# Antibody substitutions at the surface of sulfiredoxin

The target is sulfiredoxin from Schizosaccharomyces pombe: MTSIHTGSNNNIVELDMSELIRPIPPVLDMNKVNSMMETMTGKTPPASCGLTSEDLEAGELPPVDVLTFKKSGKPYYFAFGGCHRLRAHDEAGRKKVRCKLVNCSPNTLRLYLGASANKFLDSD

The starting binder is an antibody Fv: VH: EVQLVQSGAEVKKPGSSVKVSCKASGGNFLNLDLSWVRQAPGQGLEWMGGIIVLFDIINYAQKFQGRVTITADESTSTAYMELSSLRSEDTAVYYCARLGSNELYLDDDDHSWGQGTLVTVSS VL: NFMLTQPHSVSESPGKTVTISCTRSSGSVRGFYTYWYQQRPGSAPTTVIYRNNKRPSGVPDRFSGSIDSSSNSASLTISGLKTEDEADYYCQSSESDTNILVFGGGTKLTVL

In silico complex, binder last:
């Protein structure tokens, strides 16, 4: 029974960062990582990021966008962005991160991964 | 926890090839990022190349490009490294291992190394 | 291509603390993860530190890792040295735009 997300945009979940596949190598601005770590630990209020205060709580960062794809009944989670947030979570000693899940098609996955998707998808 | 078990020691002649296997158990083989590392007698560790099994993405160290071939067989959960045109300086212990990178996973739970495979190249 | 430079050897007495350095030749040490491996004579390496400062299960808390942006280096620190810590130690890192991995040259730790 799902009591809290019926009929609403309820695609935000908390995942272990070890479940995320990060195909794009990070390019980090460590000032951004430091700022996010300060937000997560409560040293400064969350900076504005174009979200309303109802979307963010103190000590929270915006969720990382995650494309989901099932293969043979198994979910796979792809993070193509959010490298600063993920690094900040890791440096802050967090295990979990808030994710906004978006189901993706094989064609969408090929768009993001190019030829790298061939073995993964072609074995269907 | 993933365990990596390698094939046994081999003695090879110069100019031949060797193929070392690395069987993974205790985890999801598709999620593995496996590397091959060698160590000549009295020397340090040297990365040869690796495979991201999920995507069949294979990278080789420049020194070994053209002589090394890395493959994986999902049906047997086994990775392979083949080194061709062997020379006496290829005498080494060859390891498969899950090594760290910045790129695919923030993996917390498995840092395993195979037991090593001695390859001796002599006439 | 970058290099990781380690001292060739270090030594220290049982019960004391030793630090092994690993200096990165290009790219910020903060921007890339550093890993540490221990290899006892005749054995396969084992991982003692991952992602700069984390310990795998079973590694004693007297092993610690750190990074220092001012010297662009990583360090492995072993406190309360035991004779069983006598081993070769390797650091390892990567580049951001490739899947290429690099080891340091290794440091022989002697516990006298």
């Amino acid at each position: 029974m799902t009591s809290i997300h019926t009929g609403s945009n309820n695609n935000i979940v908390e995942l272990d960062m070890s479940e995320l596949i990060r195909p794009i190598p990070p390019v980090l601005d460590m000032n951004k990582v430091n700022s996010m770590m300060e937000t997560m630990t409560g040293k400064t209020p969350p900076a504005s990021c174009g979200l309303t205060s109802e979307d963010l709580e103190a000590g929270e960062l915006p969720p990382v966008d995650v494309l989901t794809f099932k293969k043979s009944g198994k979910p796979y989670y792809f993070a193509f962005g959010g490298c600063h947030r993920l690094r900040a979570h890791d440096e802050a000693g967090r295990k979990k991160v808030r994710c906004k899940l978006v189901n993706c098609s094989p064609n969408t996955l090929r768009l993001y991964l190019g030829a790298s998707a061939n073995k993964f998808l072609d074995s269907d | 926890e993933v365990q990596l078990v390698q094939s046994g020691a081999e003695v090879k002649k110069p100019g031949s090839s060797v193929k070392v296997s690395c069987k993974a158990s205790g985890g999801n083989f598709l999620n593995l990022d496996l590397s091959w590392v060698r160590q000549a007698p009295g020397q340090g560790l040297e990365w040869m190349g690796g495979i991201i099994v999920l995507f069949d993405i294979i990278n080789y160290a420049q020194k070994f490009q053209g002589r090394v071939t890395i493959t994986a067989d999902e049906s047997t959960s086994t990775a392979y490294m083949e080194l061709s045109s062997l020379r006496s300086e290829d005498t080494a212990v060859y390891y498969c291992a899950r090594l760290g990178s910045n790129e695919l996973y923030l993996d917390d739970d498995d840092h395993s190394w195979g037991q090593g495979t001695l390859v001796t190249v002599s006439s | 291509n970058f290099m990781l430079t380690q001292p060739h050897s270090v030594s220290e007495s049982p019960g004391k603390t030793v630090t092994i350095s690993c200096t990165r030749s290009s790219g910020s040490v903060r921007g890339f993860y550093t890993y540490w491996y221990q290899q006892r004579p005749g054995s396969a390496p084992t991982t003692v530190i991952y992602r700069n400062n984390k310990r795998p299960s079973g590694v004693p808390d007297r092993f610690s890792g750190s990074i220092d942006s001012s010297s662009n280096s990583a360090s492995l620190t072993i406190s309360g040295l035991k004779t069983e810590d006598e081993a070769d130690y390797y650091c390892q890192s990567s580049e951001s735009d490739t899947n290429i991995l690099v080891f340091g040259g290794g440091t022989k730790l002697t516990v006298l």

The site has a largely hydrophobic side, where the heavy chain meets target Ile21, Phe78, Leu113 and Phe120, and a charged side, where the light chain meets target Arg87, Asp90 and Glu91. The binder's CDR-H3 loop runs along the target loop carrying Arg22.

Every effect on binding described here comes from a computational assessment of modelled structures, not from an experiment. Numbering is sequential along each chain, and each candidate is built on the best design so far, called the parent.

## Heavy-chain Asn28 to Tyr and Leu54 to Val, light-chain Tyr33 to His

In the parent, heavy-chain Asn28 grazes target Lys74 and Tyr76, and heavy-chain Leu54 rests against target Phe120. Light-chain Tyr33 lies against target Arg87 and Asp90, hydrogen-bonding to the latter.

With Tyr, Val and His in their places, the candidate comes out far behind in the prediction. The complex cannot be modelled reliably, so no contacts explain the loss.

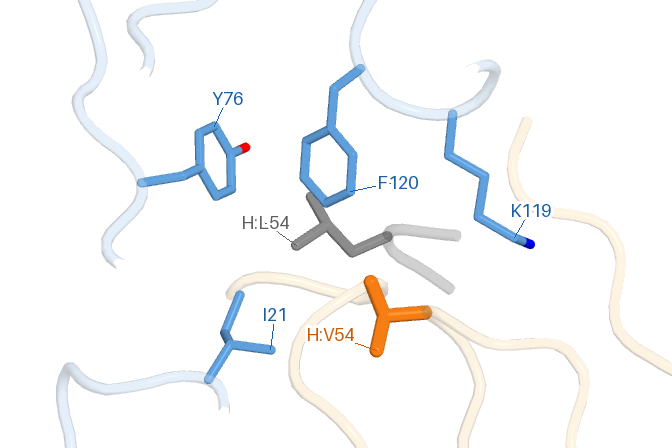
Heavy-chain Leu54 to Val, with the old side chain gray, the new one orange, and target Ile21, Tyr76, Lys119 and Phe120 blue. Each close-up shows one of several predicted models, with close polar atoms joined by dashes; some don't hold up in repeat predictions, and the text doesn't count them.

## Heavy-chain Val53 to Glu and Leu104 to Pro, light-chain Arg30 to Asn

Heavy-chain Val53 and Leu104 make backbone hydrogen bonds to target Lys119 and Arg22, respectively. Light-chain Arg30 touches target Met30, hydrogen-bonds to Asn34 and Arg87, and forms a salt bridge with Glu91.

Substituting all three is predicted to diminish binding greatly. No dependable structure emerges, leaving the cause open.

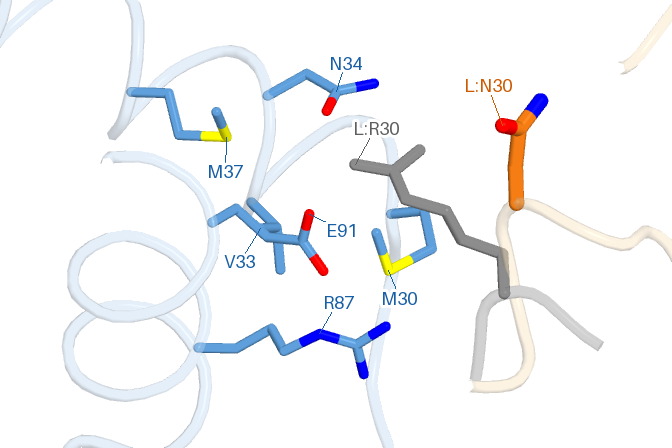
Light-chain Arg30 to Asn, near target Met30, Asn34, Arg87 and Glu91.

## Heavy-chain Leu104 to Val

Here Val replaces heavy-chain Leu104, whose backbone pairs with that of target Arg22. Predicted binding is about the same, and the parent stays.

Val keeps the hydrogen bond and leans on target Ile21 and Arg22. A bond between backbones can plausibly accommodate either side chain.

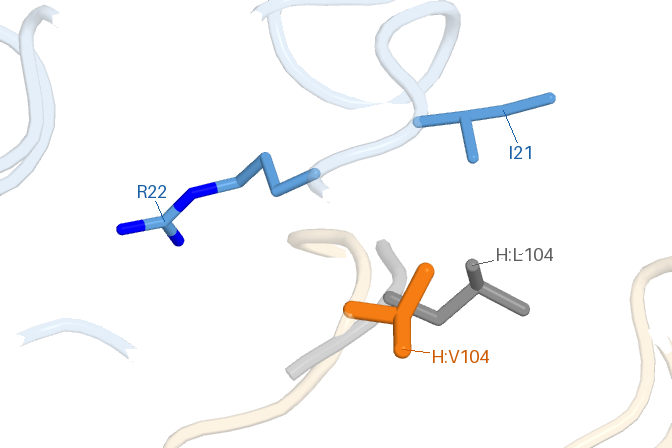
Heavy-chain Leu104 to Val, beside target Ile21 and Arg22.

## Heavy-chain Asp56 to Glu and Asp108 to Tyr, light-chain Gly31 to Glu

Heavy-chain Asp56 sits against target Lys119. Heavy-chain Asp108 only brushes target Lys95, as light-chain Gly31 does target Leu28 and Arg87.

The candidate comes out about level in the prediction and is set aside. Heavy-chain Glu56 forms a salt bridge with target Lys119, light-chain Glu31 reaches target Met30 and Arg87, and heavy-chain Tyr108 finds no lasting partner. Heavy-chain Phe55 loses target Ile21 and Phe78, which may offset the gains.

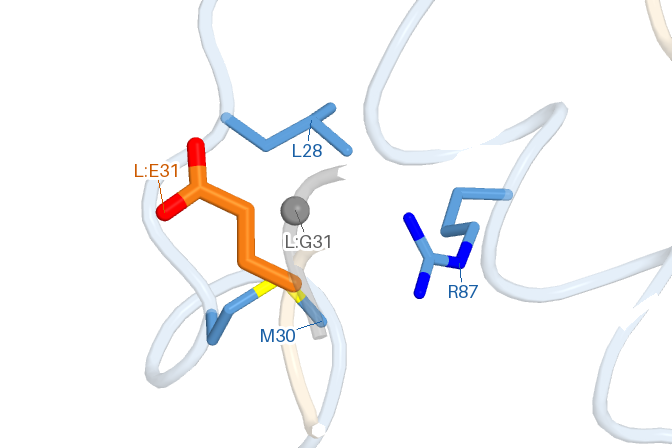
Light-chain Gly31 to Glu, with target Leu28, Met30 and Arg87.

## Heavy-chain Glu103 to Tyr

Heavy-chain Glu103, in marginal contact with target Arg22, becomes Tyr. The modelled interface improves, making this candidate the parent.

Tyr103 lies against target Pro23 and Pro25 and takes over the backbone bond to target Arg22 from heavy-chain Leu104. Heavy-chain Tyr105 also gains a hydrogen bond to that arginine. Aromatic rings stack well on prolines, which probably suits this loop better than a carboxylate does.

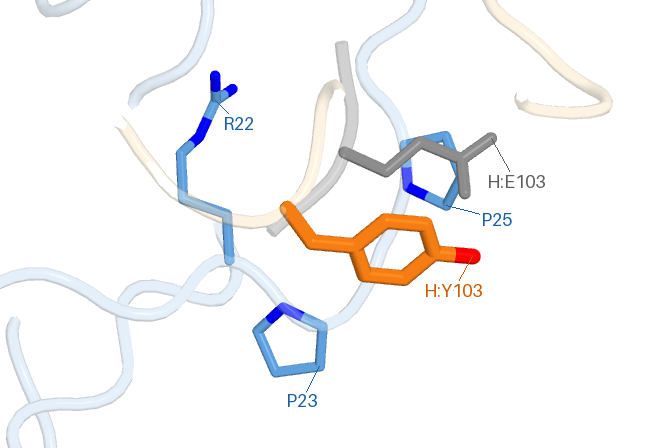
Heavy-chain Glu103 to Tyr, with target Arg22, Pro23 and Pro25.

## Heavy-chain Tyr105 to Phe

Heavy-chain Tyr105 now contacts target Met17, Arg22 and Leu86, with a hydrogen bond to Arg22. Changing it to Phe leaves predicted binding essentially unchanged, so the parent stands.

Phe lacks the hydrogen bond but keeps those neighbours and adds target Asp90. The ring seems to matter more than the hydroxyl.

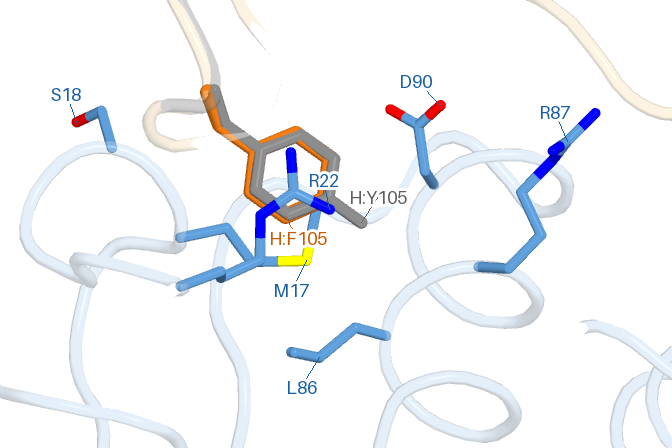
Heavy-chain Tyr105 to Phe, among target Met17, Arg22, Leu86 and Asp90.

## Heavy-chain Leu54 to Ile and Tyr105 to Phe, light-chain Arg30 to Gly

The same Phe substitution comes with Ile for heavy-chain Leu54, which touches target Ile21 and Phe120, and Gly for light-chain Arg30, which engages target Met30, Asn34, Arg87 and Glu91.

The prediction hardly moves, and the parent is kept. Ile54 adds target Tyr76 and Phe78, while Gly30 retains only the backbone bond to target Arg87. Better hydrophobic packing may balance the loss of the arginine side chain.

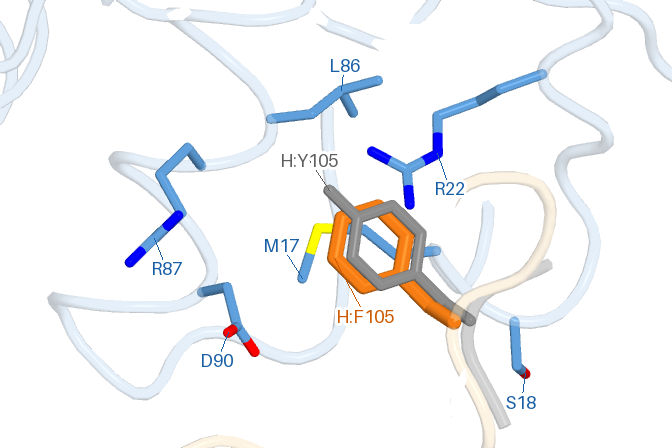
Heavy-chain Tyr105 to Phe in this combination, with target Met17, Arg22, Leu86 and Asp90.

## Heavy-chain Leu54 to Ile and Tyr105 to Phe, light-chain Phe32 to Asp

The two heavy-chain substitutions recur, this time with Asp for light-chain Phe32, which only skims target Arg87. This candidate is predicted to bind slightly better and becomes the parent.

Heavy-chain Ile54 and Phe105 repeat their contacts from the previous candidate, and light-chain Asp32 makes no stable contact. The small gain may reflect Ile54's broader packing with light-chain Arg30 still present, though neither Ile54 nor Asp32 is tested alone.

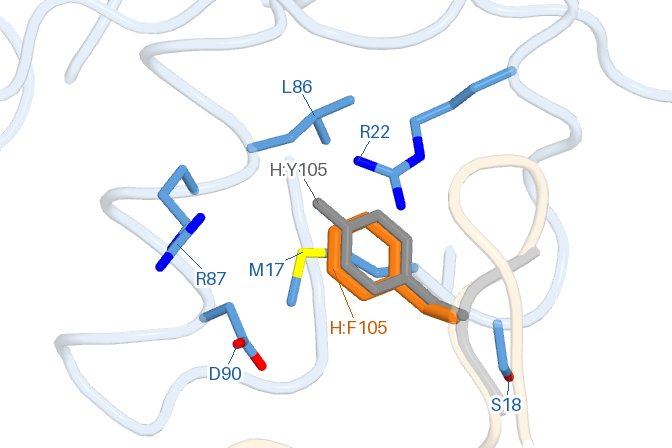
Heavy-chain Tyr105 to Phe, surrounded by target Met17, Ser18, Arg22, Leu86, Arg87 and Asp90.

## Heavy-chain Ile52 to Leu, Phe105 to Tyr and Asp107 to Pro

On the heavy chain, Ile52 has no consistent target contact, Phe105 touches target Met17, Arg22, Leu86 and Asp90, and Asp107 forms a salt bridge with target Lys95.

The candidate comes out ahead in the prediction, and all three substitutions carry forward. Leu52 brushes target Ile21 and Pro23, Tyr105 keeps the ring's contacts, and Pro107 meets target Ser18. Heavy-chain Phe55 trades target Ile21 for Ala117 and Phe120. Proline may stiffen CDR-H3 and Leu may adjust CDR-H2, but their effects cannot be separated.

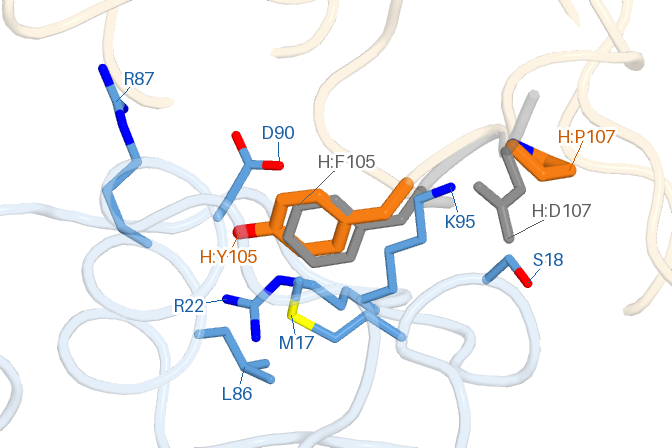
Heavy-chain Phe105 to Tyr and Asp107 to Pro, with target Met17, Ser18, Arg22, Asp90 and Lys95.

## Heavy-chain Ile54 to Tyr

Tyr replaces heavy-chain Ile54, which nestles among target Ile21, Tyr76, Phe78 and Phe120. The modelled interface deteriorates, so Ile stays.

Of those partners Tyr keeps only Phe78, reaching instead to target Phe69, Leu109, Arg110 and the backbone of Pro106. Heavy-chain Leu30 and Phe55 lose hydrophobic contacts too. The larger ring probably cannot fit where Ile sits and unsettles its neighbours.

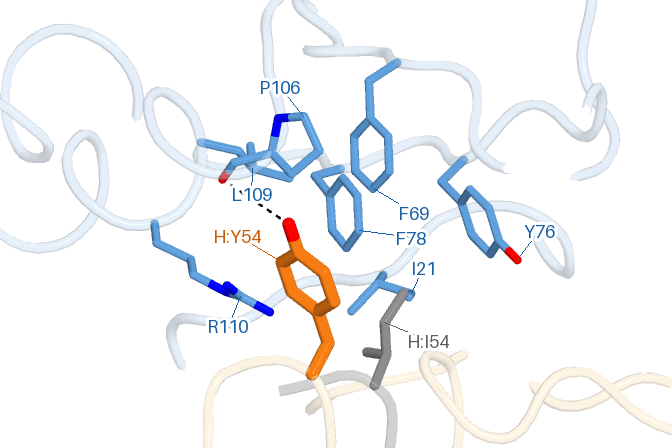
Heavy-chain Ile54 to Tyr, with target Ile21, Phe69, Tyr76, Phe78 and Leu109.

## Heavy-chain Asn28 to Val, light-chain Arg51 to Tyr and Lys54 to Tyr

Heavy-chain Asn28 now hydrogen-bonds to target Tyr76, while light-chain Arg51 and Lys54 both form salt bridges with target Asp90. With Val and two tyrosines there, the candidate is predicted to bind far worse and is dropped.

The tyrosines still reach target Asp90 but cannot pair with its charge, and Val28 loses the hydrogen bond. The missing salt bridges are a likely cause, although no substitution is isolated.

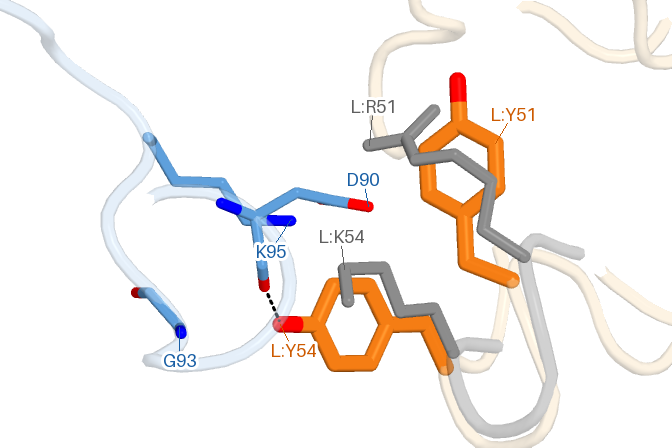
Light-chain Arg51 to Tyr and Lys54 to Tyr, near target Asp90, Gly93 and Lys95.

## Heavy-chain Asn102 to Gly, light-chain Arg30 to Ser and Lys54 to Arg

Heavy-chain Asn102 rests on target Pro25 and Pro26. Light-chain Arg30 spans target Met30, Asn34, Arg87 and Glu91, and light-chain Lys54 pairs with target Asp90.

Together the substitutions are predicted to diminish binding, and none is kept. Arg54 preserves the salt bridge, but Gly102 and Ser30 make only backbone hydrogen bonds, to target Arg22 and Arg87 respectively. The lost side-chain contacts probably account for the decline.

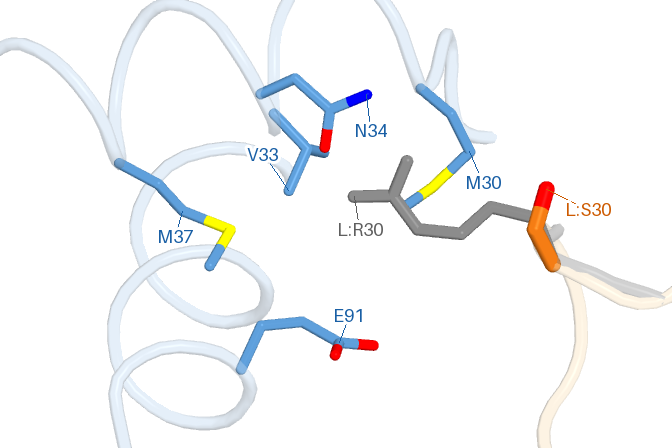
Light-chain Arg30 to Ser, with target Met30, Asn34 and Glu91.

## Heavy-chain Asn102 to Asp, light-chain Lys54 to Arg and Asp97 to Gly

Heavy-chain Asn102 and light-chain Lys54 start from the contacts just described, and light-chain Asp97 touches target Val27. After substitution the modelled interface is about as good as before, and the parent remains.

Asp102 stays on both target prolines, Arg54 holds target Asp90, and Gly97 bonds to the backbone of target Pro26. Preserving shape at the first position and charge at the second appears sufficient.

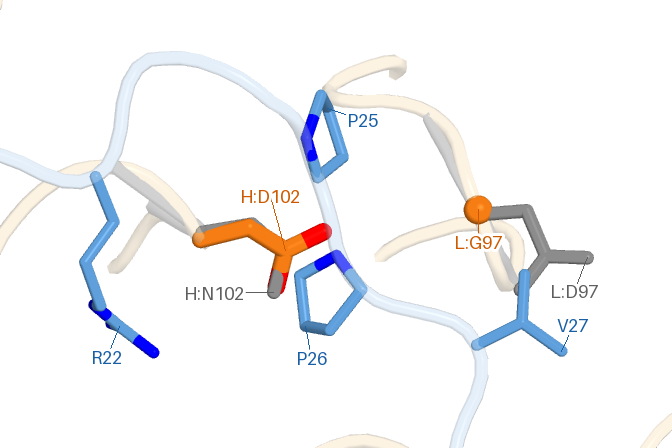
Heavy-chain Asn102 to Asp and light-chain Asp97 to Gly, with target Arg22, Pro25, Pro26 and Val27.

## Heavy-chain Asn28 to Tyr, light-chain Arg30 to Met and Arg51 to Phe

Heavy-chain Asn28 supplies a hydrogen bond to target Tyr76, and light-chain Arg30 and Arg51 supply salt bridges to target Glu91 and Asp90. With Tyr, Met and Phe instead, the candidate falls far behind in the prediction and is discarded.

Its placement on the target is too uncertain to read contacts from. Removing positive charges opposite acidic residues is one plausible explanation.

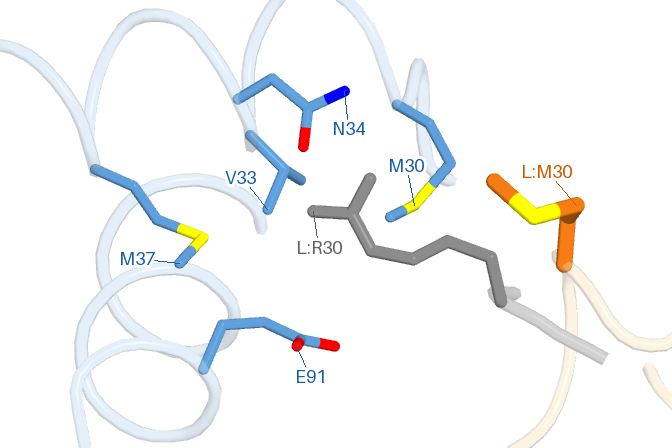
Light-chain Arg30 to Met, near target Met30, Asn34 and Glu91.

## What sulfiredoxin wants from a binder

The best design overall is: VH: EVQLVQSGAEVKKPGSSVKVSCKASGGNFLNLDLSWVRQAPGQGLEWMGGILVIFDIINYAQKFQGRVTITADESTSTAYMELSSLRSEDTAVYYCARLGSNYLYLPDDDHSWGQGTLVTVSS VL: NFMLTQPHSVSESPGKTVTISCTRSSGSVRGDYTYWYQQRPGSAPTTVIYRNNKRPSGVPDRFSGSIDSSSNSASLTISGLKTEDEADYYCQSSESDTNILVFGGGTKLTVL

It carries heavy-chain Ile52 to Leu, Leu54 to Ile, Glu103 to Tyr and Asp107 to Pro, plus light-chain Phe32 to Asp. It is predicted to bind far better than the start, with a confidently modelled interface.

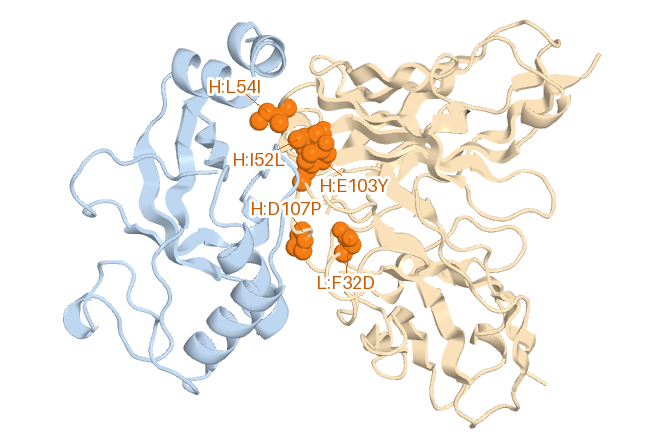
The whole final complex, with the target pale blue, the binder pale orange and side chains that differ from the start as orange spheres.

On the heavy chain, the predictions favor fitted hydrophobic contacts. The clearest case is Tyr103, against target Pro23 and Pro25 with its backbone bonded to Arg22. Ile54 and Phe55 cover the patch around target Phe78 and Phe120, where a bulkier Tyr54 does worse. Heavy-chain position 105 accepts Tyr or Phe, 104 accepts Leu or Val, and 102 appears to accept Asn or Asp.

On the light chain, they favor positive charge facing the target's acids: Arg51 and either Lys or Arg at 54 for target Asp90, which light-chain Tyr33 also hydrogen-bonds. Light-chain Arg30, opposite target Glu91, looks useful, although Gly is tolerated in one combination. This evidence comes from grouped substitutions, but it argues against trading the charged partners of Asp90 for neutral aromatics, or trimming heavy-chain 102 and light-chain 30 together.